Engineer: A helical tyrosine, ringed by antibody side chains, marks this site on an Immunity protein 30 domain-containing protein from Clostridium.

The target is: MSFVEQIEVNRLAVLCGIFSKEELIKFLDKIIANLDEPPYEIIEASLVFNSNMQDALHILRDYFYRRNGDDLNIHKELLHIISDKYQANEININDSIYYLDNLMKEANLDNEITSIINYLSDGLYLAEQKIYGDLETIEDEFIKFILKY

The starting Fv is: VH: QVQLVQSGAEVKKPGSSVKVSCKASGGSISFSGISWVRQAPGQGLEWMGGIIAFFDTANYAQKFQGRVTITADESTSTAYMELSSLRSEDTAVYYCARPDEDIGRTRAFLFYALDIWGQGTTVTVSS VL: QSALTQPASVSASPGQSITISCTGTSSDVRKLFGASWYQQHPGKAPKLLIFDVSKRPSGVSHRFSGSKSGNTASLTISGLQAEDEADYYCSSPADYRSLVFGTGTKVTVL

Modelled complex:
């Protein structure tokens, strides 16, 4: 995965709640420390992050857009991050669906993936509220979805 | 425009099984709820069950539990309904149906709001 | 599974309005997704008229409208025409991944 793509993955991960602010700061600092000439935009985003996170995120998004990055790899990587955290028991199905819902709002996902996320999100809510369905069925379906990533 | 084309009419003896196919053209069946609905002569519509091919998970109406098996093959865009231990009262027209993809983009329309129907398959059970 | 209850038949003259009721039991339903309505002419597959209580698919006449009050959904056909003579079925989720149909209503145009 390219350096530019990794920045966009980390930006979206924070917007979705998958990564903390601290994880993004560490990622930016690592980029700055490991490059002889870090891009100015990365330095600027790191400098303003603590005073204005929204400005920092804007700078990172503009950086990605100027390089015409491929969204397909970004979206697959974010799904893979959620899958890995779920399989490692770091997050449960409720956390996973919450992050997937946020990803849907923050990124322009493929229509089929969006439809699957909406189905799982509504199904989980209805089962938890004891309106329709059951949790085991939604968990089985979620696992079949997320293990493809 | 997704279209559903079903297999032809069948005449069966009591105690045998029937397997009806439902092939989609003009779209994928992977992420749609394919329902099977039957209608006996002069009777109303009766939901038998459904499947989402992507999850390979079928649900059945209680009346048919144990006698009906619904499957799907994503590679051929074909769903199947098999009804076993046939009786004369199983004589009916059997339909497959699904929501349109545009309707299905909103939540919970995978199994209802059945906008696209197959032409129906007449199954006659007689000795 | 209990079918949803509909009147067996309804009739009216051309140009009049009719309303068909569809009632479930209170124990069956906290239905967030609402009812659907289908029209069926003899020898033909059903046609979706209304979904999600009150929404019309593309190409369905505005003469068809749906509503819900409590445990009862209603289909109203305004400006009744000869081609509206058909059987009408409601349906509703019985569970997240299952349906139930109503008993059906035969509409006769006098």
């Amino acid at each position: 995965m390219s350096f530019v793509e990794q920045i966009e993955v980390n930006r979206l991960a924070v917007l979705c709640g998958i990564f903390s602010k601290e994880e993004l700061i560490k990622f930016l600092d690592k980029i700055i420390a490991n490059l002889d000439e870090p891009p100015y935009e990365i330095i600027e985003a790191s400098l303003v992050f603590n005073s204005n996170m929204q400005d920092a995120l804007h700078i990172l998004r503009d950086y990605f857009y100027r390089r015409n990055g491929d969204d397909l790899n970004i979206h697959k990587e974010l799904l893979h991050i959620i899958s890995d955290k779920y399989q490692a028991n770091e997050i449960n199905i409720n956390d996973s669906i919450y992050y997937l819902d946020n990803l849907m709002k923050e990124a322009n996902l493929d229509n089929e993936i969006t439809s699957i996320i909406n189905y799982l999100s509504d199904g989980l809510y209805l089962a938890e509220q004891k309106i329709y369905g059951d949790l085991e069925t939604i968990e089985d379906e979620f696992i079949k979805f997320i293990l493809k990533y | 425009q997704v279209q559903l084309v079903q297999s032809g009419a069948e005449v069966k003896k009591p105690g045998s099984s029937v397997k009806v196919s439902c092939k989609a053209s003009g779209g994928s069946i992977s992420f749609s709820g394919i329902s099977w609905v039957r209608q006996a002569p002069g009777q109303g519509l009766e939901w038998m069950g459904g499947i989402i091919a992507f999850f390979d998970t079928a649900n059945y109406a209680q009346k048919f539990q144990g006698r009906v098996t619904i499957t799907a093959d994503e590679s051929t865009s074909t769903a199947y309904m098999e009804l076993s231990s046939l009786r004369s009262e199983d004589t009916a027209v059997y339909y497959c149906a699904r929501p349109d993809e545009d309707i299905g983009r909103t939540r919970a329309f995978l199994f209802y709001a059945l906008d696209i129907w197959g032409q129906g398959t007449t199954v006659t059970v007689s000795s | 599974q209990s079918a949803l209850t509909q009147p067996a038949s309804v009739s009216a003259s051309p140009g009049q309005s009719i309303t068909i009721s569809c009632t479930g039991t209170s124990s069956d339903v906290r239905k967030l997704f609402g009812a659907s309505w289908y029209q069926q002419h003899p020898g033909k597959a059903p046609k979706l008229l209304i979904f999600d209580v009150s929404k019309r698919p593309s190409g369905v006449s505005h003469r068809f409208s749906g509503s819900k009050s409590g445990n009862t959904a209603s289909l109203t056909i305004s400006g009744l025409q000869a081609e509206d003579e058909a059987d009408y079925y409601c349906s509703s989720p019985a569970d997240y991944r299952s349906l139930v149909f109503g008993t059906g209503t035969k509409v006769t145009v006098l």

What holds them together?

Analyst: Every structure and binding verdict here comes from computation, not experiment. Numbering is sequential along each chain; H: and L: mark the heavy and light chains, and target residues have no prefix. That tyrosine, Y119, meets H:F31, H:I52, H:F55, H:L110, L:Y96 and L:R97. The light chain also reaches a loop bearing Y132. Each candidate builds on the reference, the best design so far.

Engineer: Where does H:I52V stand?

Analyst: Far behind the reference, by prediction. In CDR-H2, isoleucine rests against Y119, while valine, one carbon shorter, loses that contact. Three light-chain hydrogen bonds to the target backbone also disappear, suggesting the disturbance spreads.

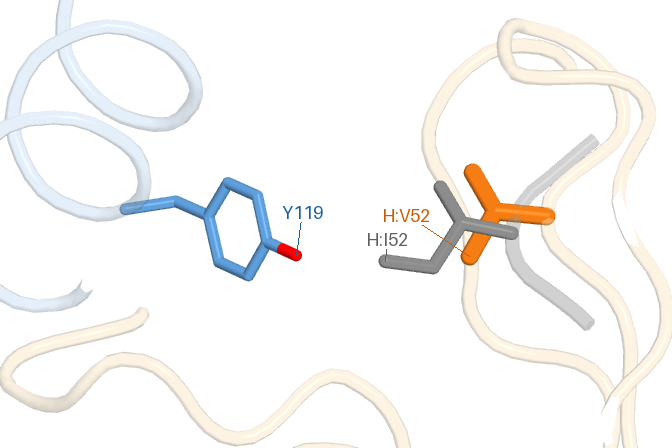
H:I52V beside Y119, with the old side chain gray, the new orange and the target blue. Each close-up shows one of several predicted models, with close polar atoms joined by dashes; a bond that most other predictions lack is treated as absent in the text.

Engineer: Is L:K31V+L:Y96Q an upgrade?

Analyst: No, a predicted downgrade. In CDR-L3, L:Y96 nestles among Y119, D122, G123, L126, Y132 and I138. Glutamine keeps only Y119, probably for want of a broad ring, and the H:R107 salt bridge to D122 goes too. In CDR-L1, valine loses lysine's faint touch on Y132, so blame may be shared.

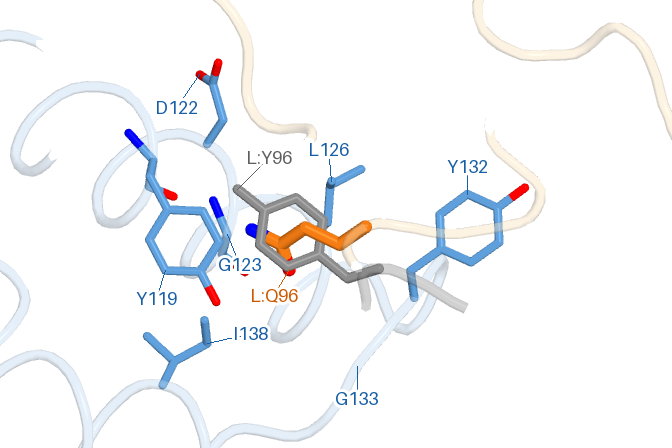
L:Y96Q among Y119, D122, G123, L126 and Y132.

Engineer: Would L:R30Y+L:K31M be a step backward?

Analyst: Yes, predicted binding worsens. In CDR-L1, L:R30 lies against I131 and hydrogen-bonds to the K130 backbone. Tyrosine trades both for contact with Y132, while methionine finds no stable partner.

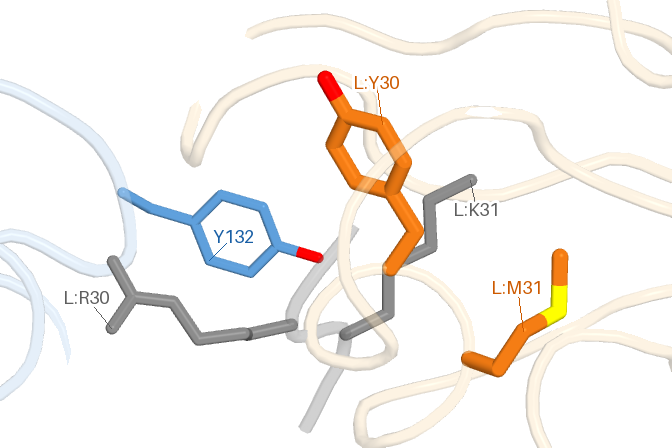
L:R30Y+L:K31M near Y132, with the old binder overlaid on the new pose.

Engineer: How does H:F55K compare with the reference?

Analyst: It is predicted to fall far behind. This CDR-H2 phenylalanine sits against Y119, L120 and E141. The lysine candidate has no reliable pose, so its contacts are unknown. Burying a charge there is plausibly costly, even beside acidic E141.

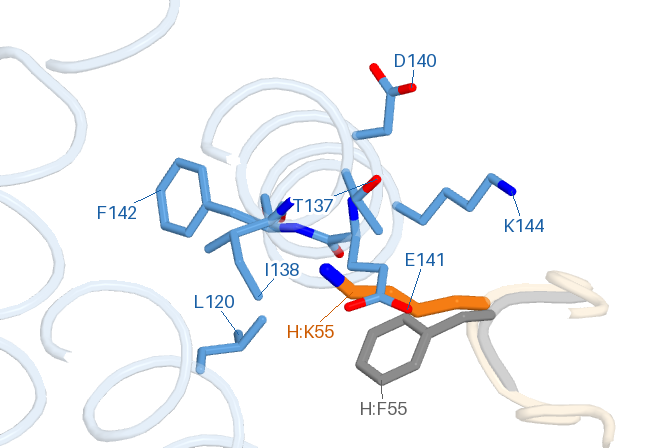
H:F55K overlaid on the earlier pose, near L120, E141 and K144.

Engineer: Does H:F54N+L:R97Q count as an upgrade?

Analyst: No, a large computed downgrade, with no dependable pose. H:F54 covers I116, F145 and K148, while L:R97 hydrogen-bonds to Y119 and forms a salt bridge with E141. The two amides remove a ring and a charge together, so their costs cannot be separated.

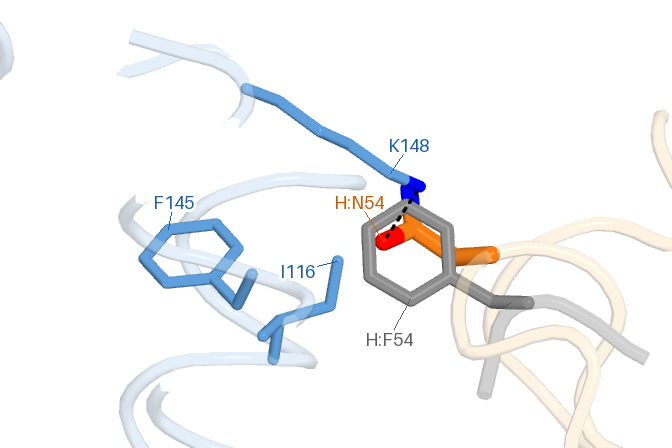
H:F54N beside I116, F145 and K148.

Engineer: Would H:S30Y+L:K31N set the binder back?

Analyst: Yes, modelled binding weakens. In CDR-H1, serine grazes E112, and tyrosine merely grazes K148 instead. Asparagine loses the touch on Y132. H:F55 gains I116, but CDR-L3 gives up hydrogen bonds to G123 and G133.

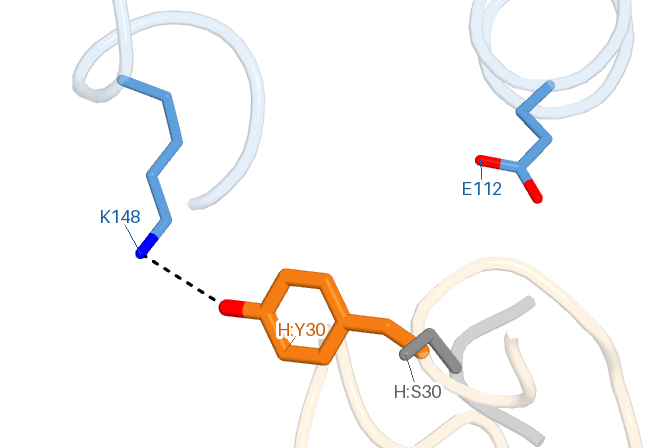
H:S30Y with E112 and K148.

Engineer: Where does H:G104L land?

Analyst: Ahead of the reference in predicted binding, so it carries forward. The CDR-H3 glycine has no lasting contact, whereas leucine brushes S115. Elsewhere, H:T57 gains packing and a hydrogen bond with E141. With so little direct contact, the benefit may be indirect.

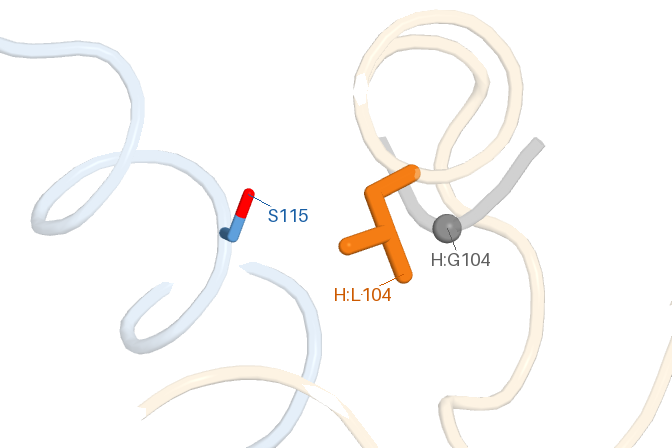
H:G104L beside S115.

Engineer: Is L:F33R+L:R97H an upgrade?

Analyst: No, a modelled downgrade. In CDR-L1, arginine loses phenylalanine's packing against Y132. In CDR-L3, the shorter, mostly neutral histidine hydrogen-bonds to Y119 but lacks L:R97's contact with T137 and salt bridge to E141. Either loss could matter.

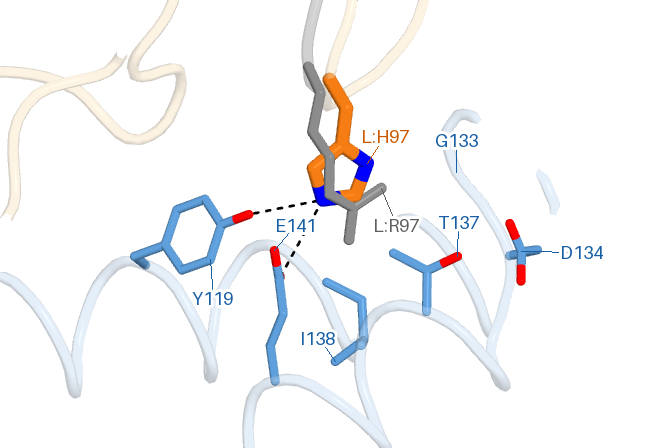
L:R97H near Y119, T137 and E141.

Engineer: Would L:R30W+L:P93T be a step backward?

Analyst: Yes, expected binding worsens sharply. Tryptophan loses arginine's contact with I131, and threonine loses the CDR-L3 proline's light touch on Y132. The hydrogen bond from L:D95 to G133 also goes, perhaps because proline helps shape its loop.

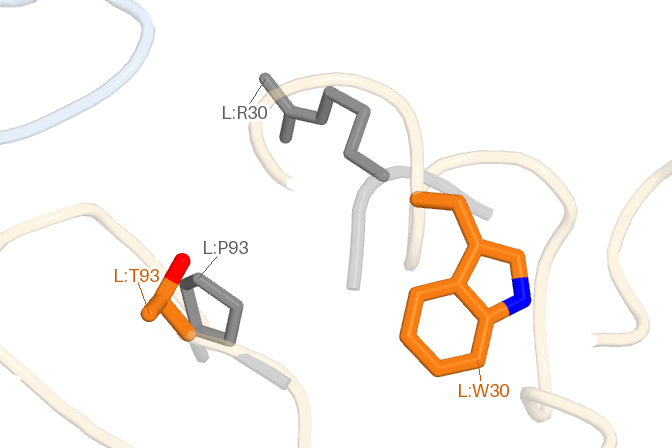
L:R30W+L:P93T, with the old binder overlaid on the new pose and no target residue close enough to draw.

Engineer: Where does L:K31R stand?

Analyst: About level with the reference, by prediction, and it is not kept. Both side chains are long and positive, and both only skim Y132.

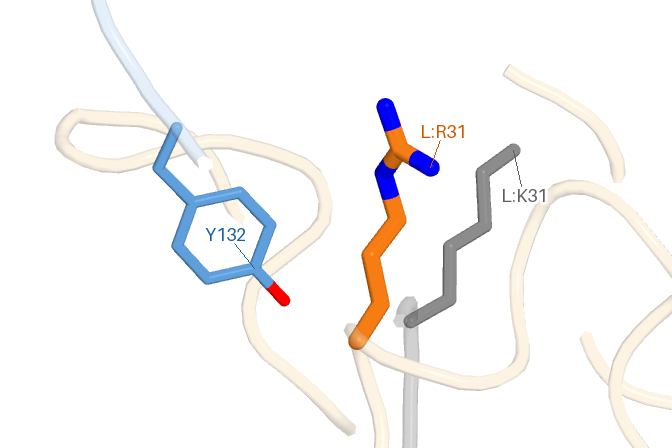
L:K31R beside Y132.

Engineer: Is H:F55L an upgrade?

Analyst: No, a predicted downgrade. Leucine keeps Y119 and picks up F145, but lets go of L120 and E141. Hydrophobicity alone seems insufficient; the flat ring probably spans these helical residues better.

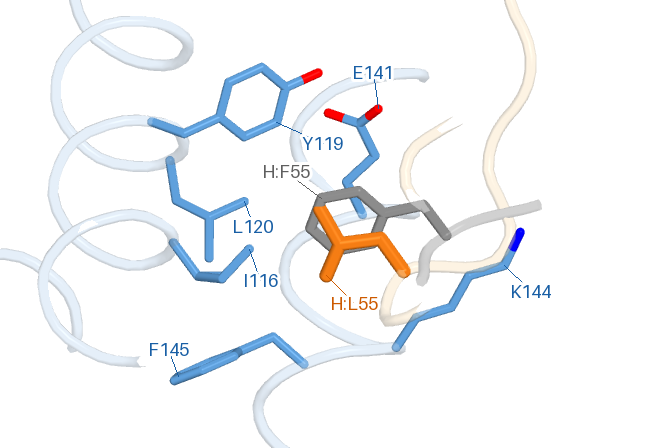
H:F55L among Y119, L120, E141 and F145.

Engineer: Does L:R30H+L:R97V move the binder backward?

Analyst: Yes, computed binding falls steeply. Histidine loses I131, and valine only brushes Y119, giving up T137 and the E141 salt bridge. The missing charge pair is a plausible cause, though this candidate does not isolate it.

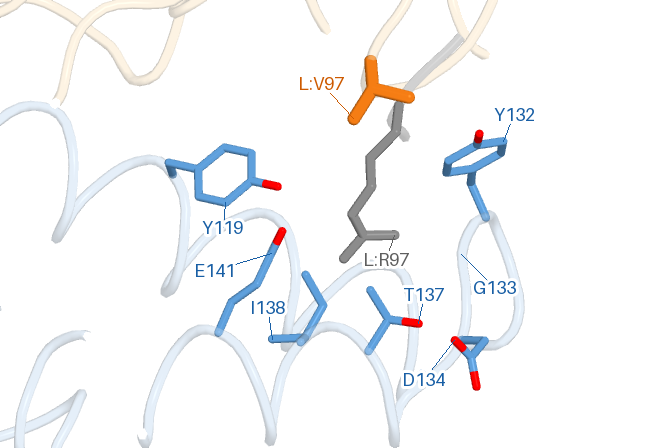
L:R97V near Y119, T137 and E141.

Engineer: How does L:P93F place against the reference?

Analyst: Behind it, in the predictions. Both residues just graze Y132, but L:D95 loses its hydrogen bond to G133, and L:Y96 loses its bond to G123 and packing with D122. I infer that proline's rigidity positions its neighbors.

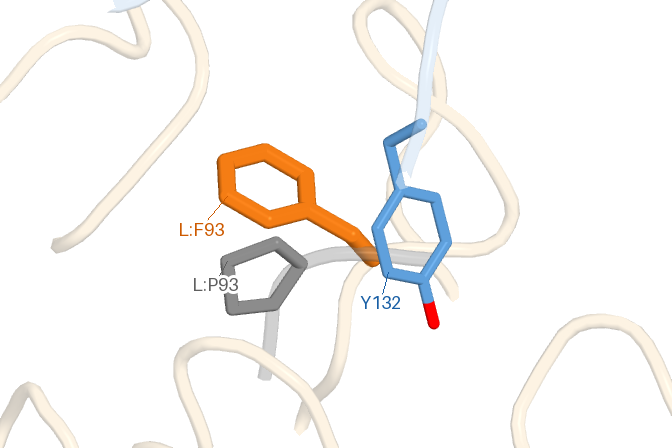
L:P93F beside Y132.

Engineer: Is H:F54Y+L:Y96F an upgrade?

Analyst: Yes, a predicted upgrade, and both substitutions join the reference. H:Y54 still covers I116, F145 and K148. L:F96 keeps the ring's packing while shedding hydrogen bonds to the Y119 and G123 backbone, so that hydroxyl appears dispensable. The contacts do not explain the gain or show which substitution supplies it.

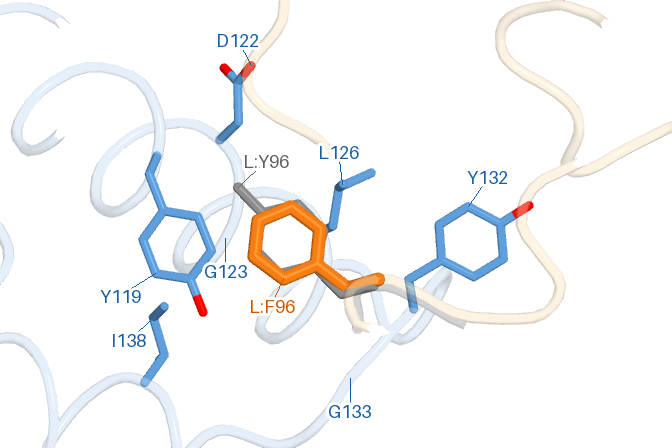
L:Y96F among Y119, D122, G123, L126 and Y132.

Engineer: Would L:K31N+L:R97Q be a step backward?

Analyst: Yes, predicted binding declines. In this reference L:K31 lies against I131 and Y132, and asparagine holds neither. Glutamine preserves L:R97's hydrogen bond to Y119 but loses T137 and, being neutral, the E141 salt bridge. H:F31 also slips off S115 and Y119.

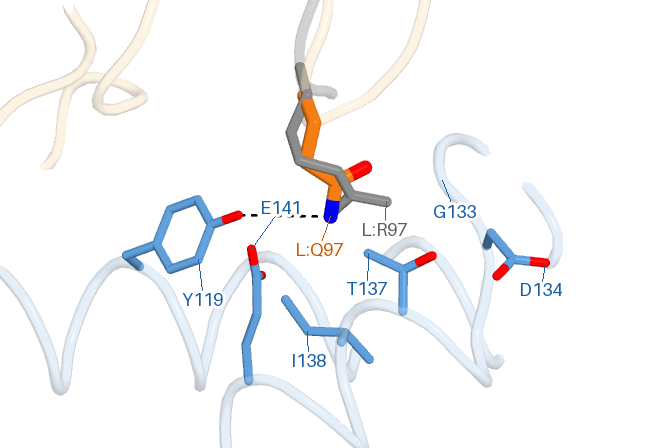
L:R97Q near Y119, T137 and E141.

Engineer: Where does L:R30H+L:L99S stand?

Analyst: Ahead in computed binding, making it the new reference. Neither the CDR-L1 nor the CDR-L3 position holds the target consistently, just before or after the change, and H:F55 loses L120. The contacts leave this improvement unexplained.

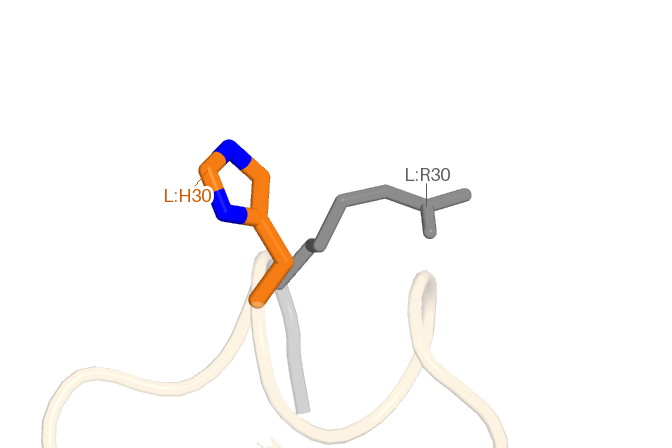
L:R30H, with no target residue close enough to draw.

Engineer: Is H:Y54D an upgrade?

Analyst: No, a severe predicted downgrade, without a trustworthy pose. Aspartate replaces the ring covering I116, F145 and K148 with a short, charged group. That patch probably needs nonpolar surface more than a countercharge for K148.

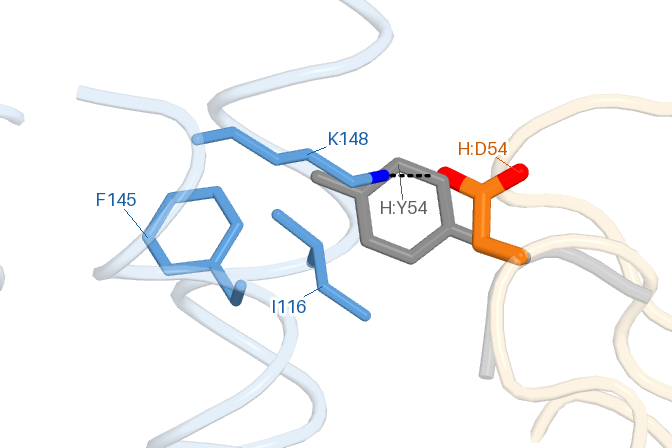
H:Y54D beside I116, F145 and K148.

Engineer: Which design is best overall?

Analyst: The one carrying H:F54Y+H:G104L+L:R30H+L:Y96F+L:L99S. It is predicted to bind far better than the start, with a confidently modelled interface.

Its sequence is: VH: QVQLVQSGAEVKKPGSSVKVSCKASGGSISFSGISWVRQAPGQGLEWMGGIIAYFDTANYAQKFQGRVTITADESTSTAYMELSSLRSEDTAVYYCARPDEDILRTRAFLFYALDIWGQGTTVTVSS VL: QSALTQPASVSASPGQSITISCTGTSSDVHKLFGASWYQQHPGKAPKLLIFDVSKRPSGVSHRFSGSKSGNTASLTISGLQAEDEADYYCSSPADFRSSVFGTGTKVTVL

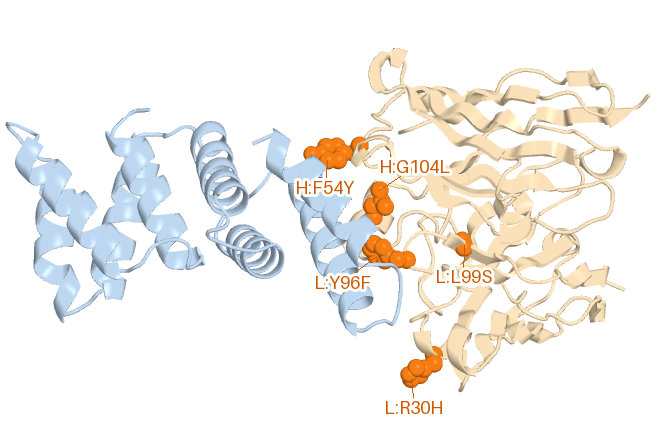
The final complex, with the target pale blue, the binder pale orange and side chains changed from the start as orange spheres.

Engineer: What does this target want from a binder?

Analyst: The predictions favor aromatic rings against its helices: tyrosine or phenylalanine at H:54 over I116, F145 and K148, phenylalanine at H:55 between Y119 and E141, and a ring at L:96 between Y119 and Y132, where phenylalanine suffices. They also favor isoleucine at H:52 to reach Y119, alongside H:F31 and H:L110, and leucine over glycine at H:104.

On the light chain, they favor arginine at L:97 to pair with E141; every candidate replacing it fares worse, though each carries a second substitution. Near Y132, they favor proline at L:93, lysine or arginine at L:31, and an intact hydrogen bond from L:D95 to G133. They argue against shortening H:I52, disturbing that proline, or trading the central rings for charged or smaller side chains.